The target was a cupin domain-containing protein, or one domain of it.

Target sequence: MPEITAIDDLTETPHAEVFTQREPRAVRLELDAGDEVPPHTHPGANVVLHLLDGRLDLSLDGETYELAPGDVARFSGEREISPQAVEASTALVVFAPAE

Starting nanobody (VHH), numbered sequentially along the chain: QVQLQESGGGLVQAGGSLRLSCAASGTDISDFAVGWYRQAPGKERELVAGINNKGSTRYADSVKSRFTISRDNAKNTVYLQMNSLKPEDTAVYYCAAIDPDLLALLYWGQGTQVTVSS

A model of the two together, with the target as the first chain:
Amino acid sequence: MPEITAIDDLTETPHAEVFTQREPRAVRLELDAGDEVPPHTHPGANVVLHLLDGRLDLSLDGETYELAPGDVARFSGEREISPQAVEASTALVVFAPAE
Amino acid sequence: QVQLQESGGGLVQAGGSLRLSCAASGTDISDFAVGWYRQAPGKERELVAGINNKGSTRYADSVKSRFTISRDNAKNTVYLQMNSLKPEDTAVYYCAAIDPDLLALLYWGQGTQVTVSS
Repeated sequence: MPEITAIDDLTETPHAEVFTQREPRAVRLELDAGDEVPPHTHPGANVVLHLLDGRLDLSLDGETYELAPGDVARFSGEREISPQAVEASTALVVFAPAE
Repeated sequence: QVQLQESGGGLVQAGGSLRLSCAASGTDISDFAVGWYRQAPGKERELVAGINNKGSTRYADSVKSRFTISRDNAKNTVYLQMNSLKPEDTAVYYCAAIDPDLLALLYWGQGTQVTVSS
């Protein structure tokens, strides 16, 4: 049986696990306007971030990329990431093993 | 359950030094990414210094070479050493911590006031 989750039914913030299975791991990121996450890494993973709603400034190794709804970003988890919500934002984040 | 408590703020003259502490309880933050942020009245909150989960550090240009972030895992505490303080460093300082590997909950401290007089 597939595991199916309605993203809008999740309640944890800023991060909610989308599935009970962690391979692949998927997380819903929900930030209020002006919220930030400290710079961090996800060693051993590649990251896909899909902005579903809002406006997000994504810092990767100190360089900032503005995301609009519908944008999908792919980057190495070895890079230092720090998302900042310009507006209240919702994103789906998927982690894949590197190599 | 998880709490971050900042301490070490106060009033200091320009050119002076302060050491801020961010002590964690309720979980071990030795593998967390931790950031020090500050917010002055009427200004946006800004990252001042970060130490990530690999131990690498990052600083805002305005404080580079004057501030040092460090971690003491035995005390479950992260420090911000602030030297050569200027009046524009006056702000409420906050620490924030996140575990990017296990559970991505974001924790914030309540803040500590730093006031630098001329």

All structures and binding effects described here were computed, and none is an experimental measurement.

The first variant combined R58K in CDR2 with I98F in CDR3. In the starting design, Arg58 formed a salt bridge with target Glu80 and lay against target Asp61, while Ile98 packed on target Val37 and Pro38. The pair was predicted to destabilize the complex severely, and no reliable binding mode emerged. Lysine keeps the charge of arginine but lacks its broad guanidinium group, and phenylalanine needs more room than isoleucine, so either could have been responsible. The starting design remained the current lead.

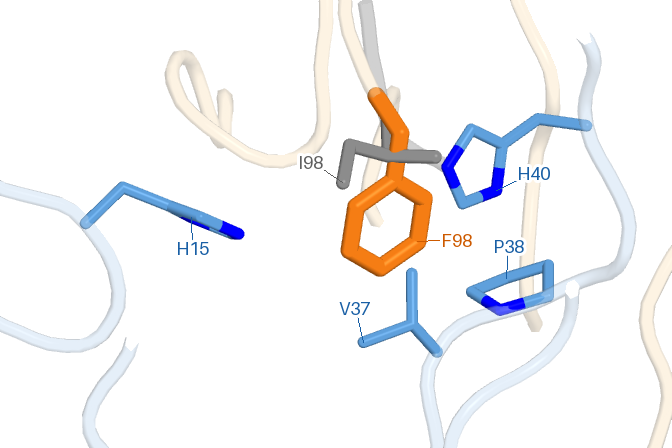
I98F near target His15, Val37, Pro38 and His40, with the old side chain in gray, the new one in orange and target residues in blue. In every panel, a dashed line is a polar contact in that particular model; the description keeps to bonds found in a majority of the models.

N53L replaced a CDR2 asparagine that rested on target Thr41 and hydrogen-bonded to both its side chain and its backbone. A large reduction in affinity was expected, and the substitution was dropped. The nanobody could not be placed with confidence. Leucine is close to asparagine in shape but has no polar side-chain atoms, which suggested that the hydrogen bonds were the important feature.

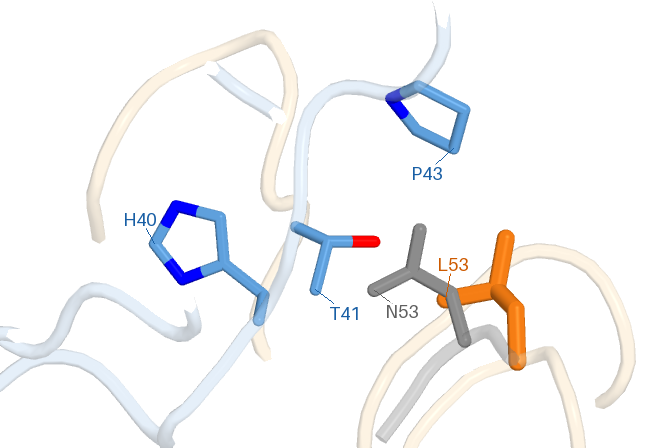
N53L laid onto the earlier design's pose, with target His40, Thr41 and Pro43.

The next variant paired R58Q with A97Y, altering the arginine that bridged to target Glu80 and a CDR3 alanine that only grazed target Pro38. It was predicted to destabilize the complex strongly and was discarded. Its orientation on the target was uncertain. Glutamine cannot form a salt bridge, and tyrosine may have crowded the base of CDR3, but the two effects could not be separated.

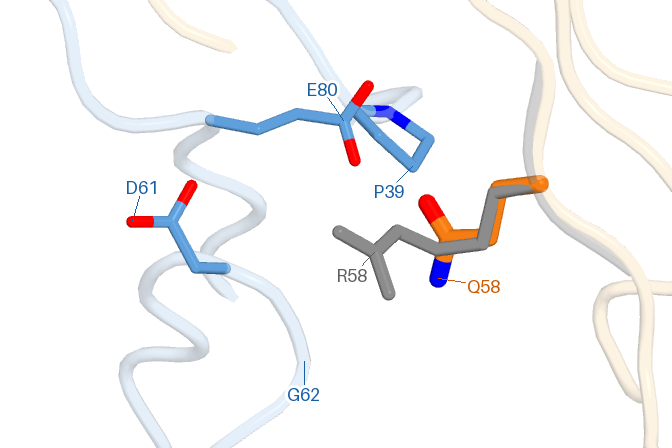
R58Q laid onto the earlier design's pose, with target Pro39, Asp61, Gly62 and Glu80.

N52T, N53Q and L102E were introduced together. Binder Asn52 had hydrogen-bonded to target Glu80 and Asn53 to target Thr41, while Leu102 in CDR3 held target Arg25 through a backbone hydrogen bond. Expected affinity fell sharply, leaving the current lead unchanged. No dependable pose was obtained. Threonine and glutamine are polar, but their different reach may have misaligned the CDR2 hydrogen bonds; the added charge was another possible cause.

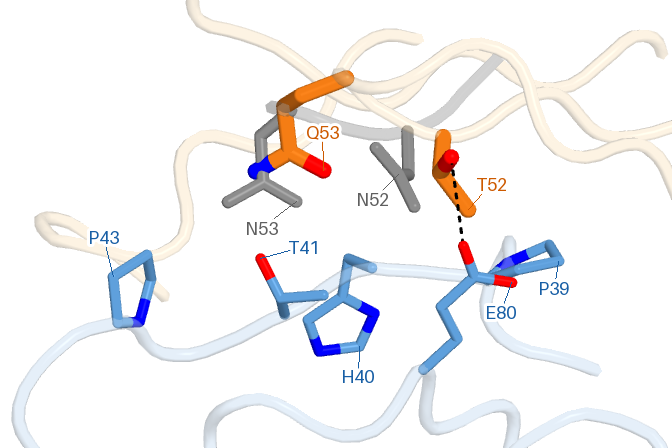
N52T and N53Q with target Pro39, His40, Thr41, Pro43 and Glu80.

L103E changed a CDR3 leucine that made only glancing contact with target Arg25. The predicted stability of the complex was essentially unchanged, and leucine was retained. Glu103 brushed target His15 and formed no salt bridge, while binder Pro100 gained a backbone hydrogen bond to target Arg25. Simply placing an acid near an arginine appeared to be insufficient.

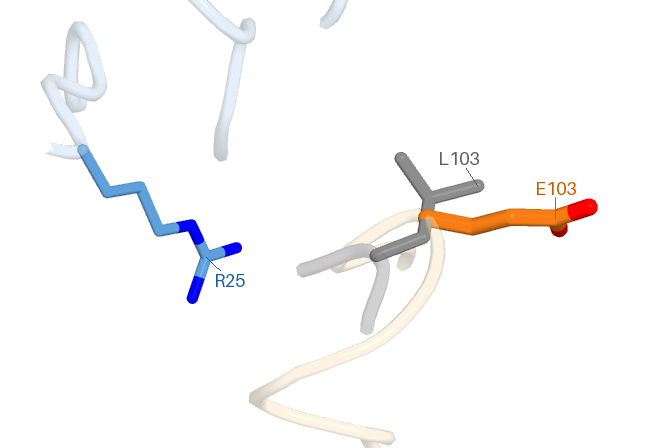
L103E with target Arg25.

In CDR1, V34T altered a valine that scarcely reached target Pro38. This substitution was predicted to destabilize the complex greatly and was not kept. Thr34 made no persistent contact with the target, and so small a change in contacts did not explain the result. Because this position usually faces the nanobody core, a buried hydroxyl may have disturbed the support for the loops.

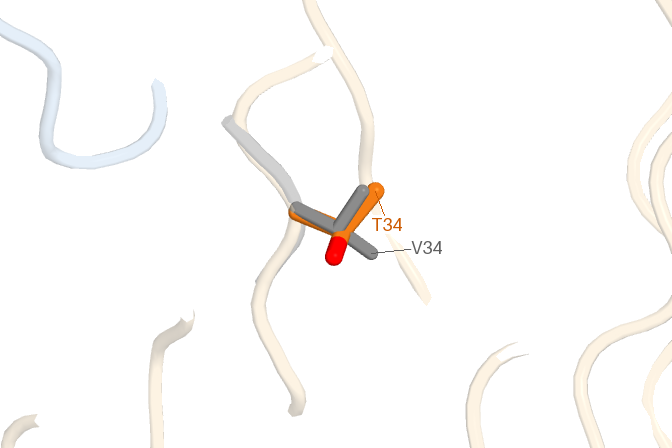
V34T, with no target residue close enough to be drawn.

L102E was then examined alone, at the position whose backbone hydrogen-bonded to target Arg25. It was expected to enhance affinity, and the variant became the current lead. Glu102 formed a salt bridge with target Arg22, while a backbone hydrogen bond to target Arg25 now came from binder Pro100. The new charge pair probably outweighed any repulsion from nearby target Glu17. The result also pointed to the CDR2 substitutions as the likelier problem in the earlier triple variant.

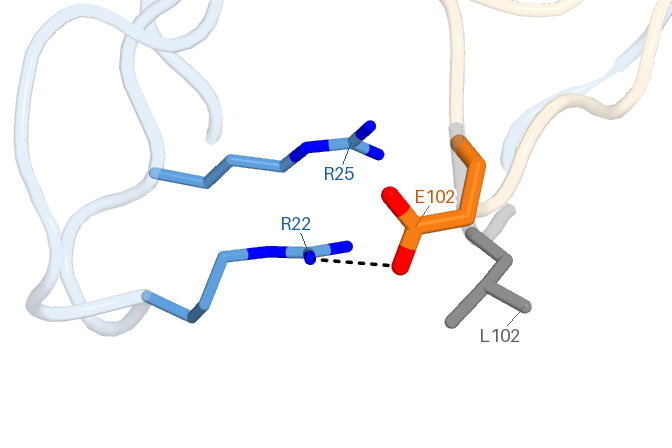
L102E with target Arg22 and Arg25.

I98R and P100I were made on this background. Ile98 had packed against target Val37, Pro38 and His40, and Pro100 lay on target His40 while its backbone bonded to target Arg25. The prediction was a severely destabilized complex, so neither was adopted. No credible binding mode remained. Arginine would bring a charge onto a largely nonpolar patch, and removing proline could loosen CDR3; either might account for the loss.

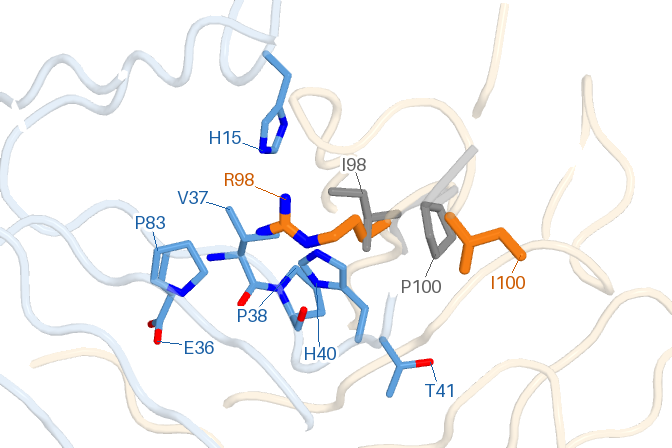
I98R and P100I laid onto the earlier design's pose, with target His15, Glu36, Val37, Pro38, His40, Thr41 and Pro83.

Another CDR3 variant combined I98F, A104T and L106I. Ile98 sat on target Val37, Pro38 and His40, Ala104 lightly touched the target stretch from Glu12 to His15, and Leu106 packed on target Pro14 and Pro38. Together they were predicted to stabilize the complex, and all three passed into the current lead. Phe98 kept the isoleucine's contacts and added target His15, Ile106 added target Val37, and Thr104 only skimmed target His15. Backbone hydrogen bonds from binder Pro100 to target Arg25 and from binder Asp101 to target Arg22 disappeared, as did the close approach of binder Glu102 to target Glu17.

Fuller packing and less repulsion were plausible reasons, although no single substitution could be credited. Since Phe98 was accommodated here, R58K became the stronger suspect in the first variant.

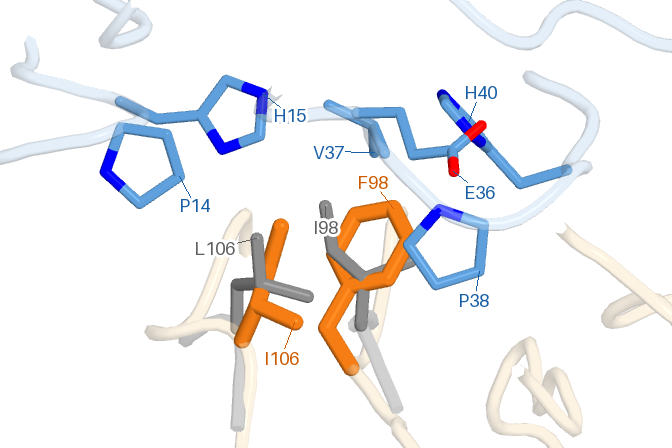
I98F and L106I with target Pro14, His15, Glu36, Val37, Pro38 and His40.

A33P, N53D and R58S were applied together. Ala33 in CDR1 had packed on target His40, Asn53 had hydrogen-bonded to target Thr41, and Arg58 had paired with target Glu80. The combination was expected to reduce affinity drastically and was set aside. Its pose could not be established. Aspartate lacks the side-chain hydrogen-bond donor of asparagine, serine cannot replace the salt bridge, and proline restricts the backbone, so there were several possible causes.

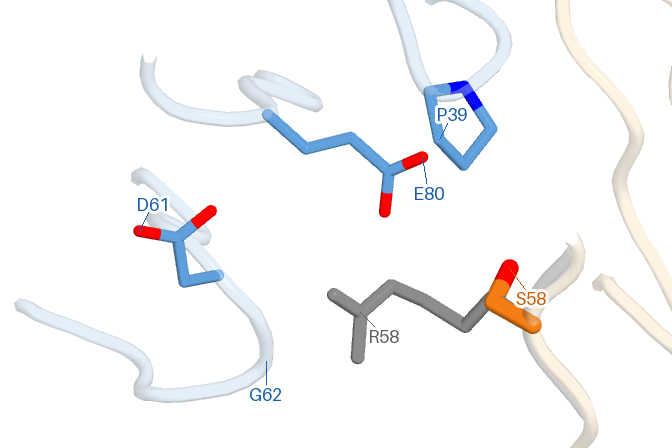
R58S laid onto the earlier design's pose, with target Pro39, Asp61, Gly62 and Glu80.

D101E lengthened a CDR3 residue whose backbone hydrogen-bonded to target Arg25. No appreciable change in affinity was expected, and the current lead kept aspartate. Glu101 made the same bond, consistent with a main-chain interaction that depended little on side-chain length.

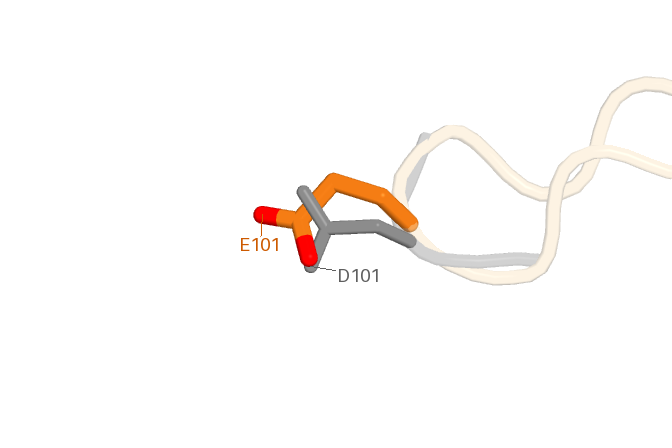
D101E, with no target residue near enough to be shown.

F98Y added a hydroxyl to the ring that packed on target His15, Val37, Pro38 and His40. It was predicted to destabilize the complex, so phenylalanine stayed. Tyr98 preserved the packing and even gained a hydrogen bond to target His15. That bond may not have repaid the cost of removing water from the hydroxyl, suggesting that this site suited a nonpolar side chain.

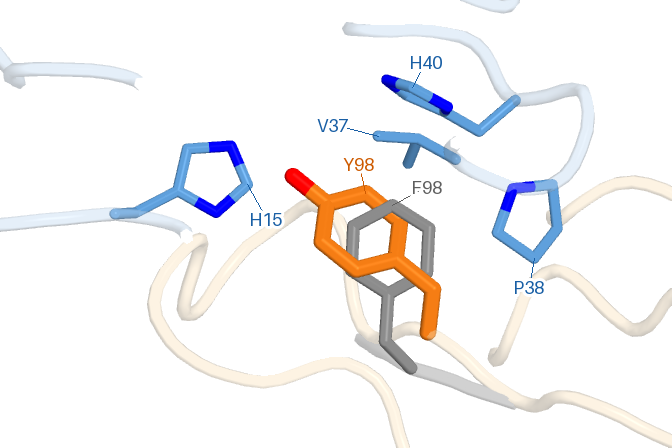
F98Y with target His15, Val37, Pro38 and His40.

L105F enlarged a CDR3 residue that had only marginal contact with target Thr13. Expected affinity stayed about level, and the substitution was not carried forward. Phe105 grazed target Thr13 and Pro14, and binder Glu102 gained a backbone hydrogen bond to target Arg25. The ring probably lay too near the edge of the interface to add useful packing.

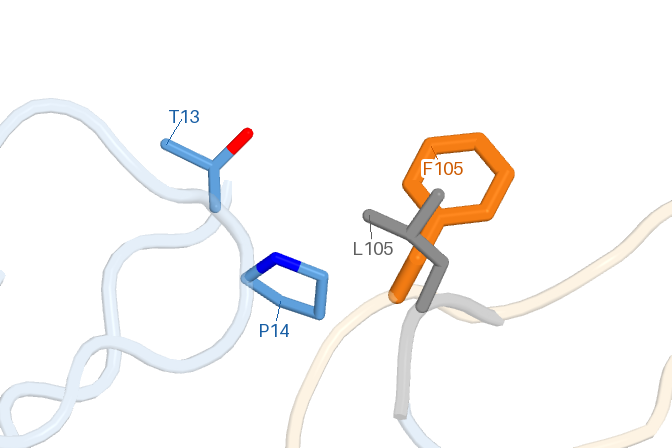
L105F with target Thr13 and Pro14.

D101E was next combined with L105K, changing both the aspartate whose backbone bonded to target Arg25 and the leucine beside target Thr13. This pair was predicted to stabilize the complex and gave a new current lead. Glu101 kept the backbone bond, Lys105 lightly touched target Thr13 and Pro14, and binder Glu102 gained a backbone bond to target Arg25. Because D101E alone had been neutral, the gain seemed to require Lys105, by itself or with Glu101. The contacts did not explain it, as L105F had produced the same ones without benefit. Lysine may simply have suited a peripheral position on an acidic loop.

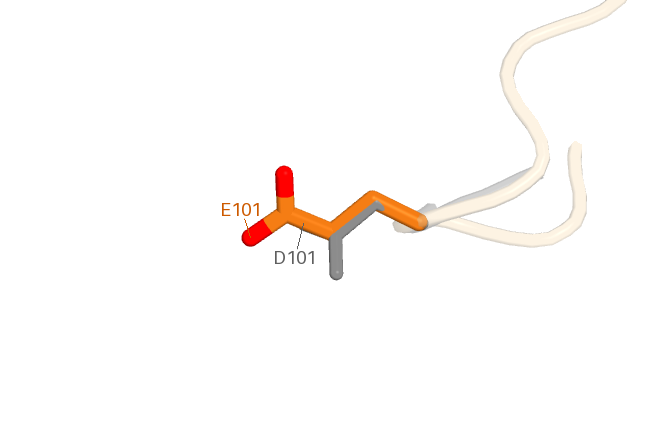
D101E in the variant that also carried L105K, with no target residue within drawing range.

I106V shortened the side chain that packed on target Pro14, Val37 and Pro38. The substitution was expected to reduce affinity, and isoleucine was kept. Val106 no longer reached target Pro14, which both leucine and isoleucine had contacted. Binder Glu102 also lost its salt bridge with target Arg22, and binder Arg58 shifted its packing from target Asp61 to Pro39. The smaller residue may have let the nanobody settle differently across the site.

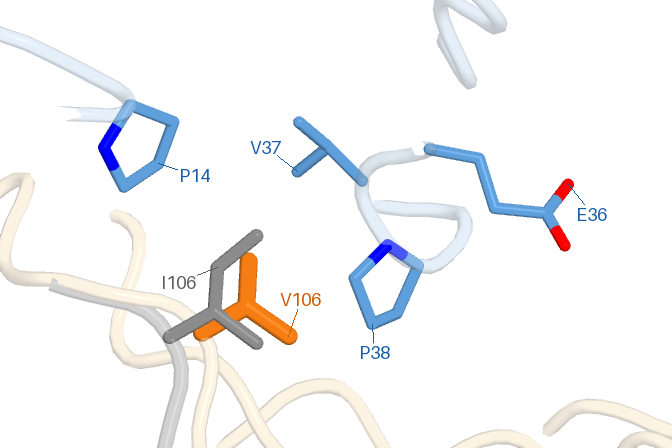
I106V with target Pro14, Glu36, Val37 and Pro38.

S56Y replaced a CDR2 serine that lay just within reach of target Glu80. The complex was predicted to be about as stable as before, and the current lead stood. Tyr56 made the same faint contact, so its added bulk probably remained outside the interface.

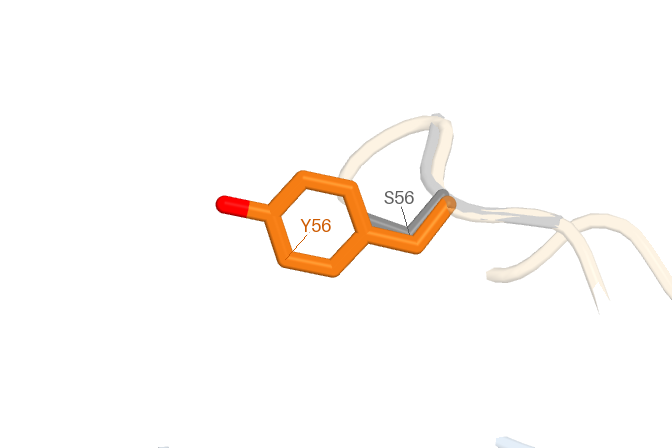
S56Y, with no target residue close enough to appear.

The best design overall carried I98F, D101E, L102E, A104T, L105K and L106I, all in CDR3. It was expected to have much higher affinity than the starting nanobody, and its interface was modelled with confidence.

Final sequence: QVQLQESGGGLVQAGGSLRLSCAASGTDISDFAVGWYRQAPGKERELVAGINNKGSTRYADSVKSRFTISRDNAKNTVYLQMNSLKPEDTAVYYCAAFDPEELTKIYWGQGTQVTVSS

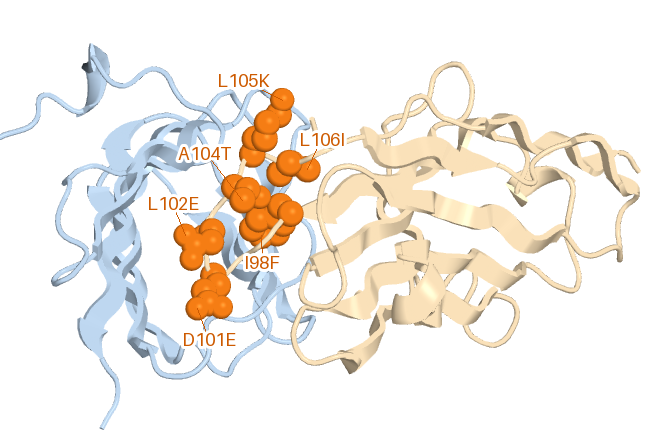
The whole final complex, with the target in pale blue, the binder in pale orange and side chains that differ from the start as orange spheres.

For this target, the predictions favored nonpolar packing around the loop running from Val37 to His40. Binder Phe98 covered target Val37, Pro38, His40 and His15, and position 106 needed a hydrophobic side chain long enough to reach target Pro14, as isoleucine was. Binder Ala33 and Pro100 lay on target His40. Binder Leu103 packed on target His15, Arg25, Val27 and Phe95 in the final model, although it had tolerated glutamate earlier. From the framework, Tyr37 and Leu47 met target Glu36 and Pro39, and Arg45 paired with target Asp35.

Around this patch, the models favored well-placed polar partners. These were an acid at binder position 102 for target Arg22, CDR3 backbone bonds to target Arg25, and the original CDR2, in which Asn53 bonded to target Thr41, Asn52 and Arg58 engaged target Glu80, and Lys54 paired with target Glu78. Lysine at 105 was favored alongside Glu101, whereas aromatic bulk at 56 or 105 brought no predicted gain. The predictions argued against polar groups at binder positions 34 and 98, a shorter side chain at 106, and loss of hydrogen bonding at 53. Every variant that changed Asn52 or Arg58 also fared poorly, but always with other substitutions present, so the case for preserving them was less direct.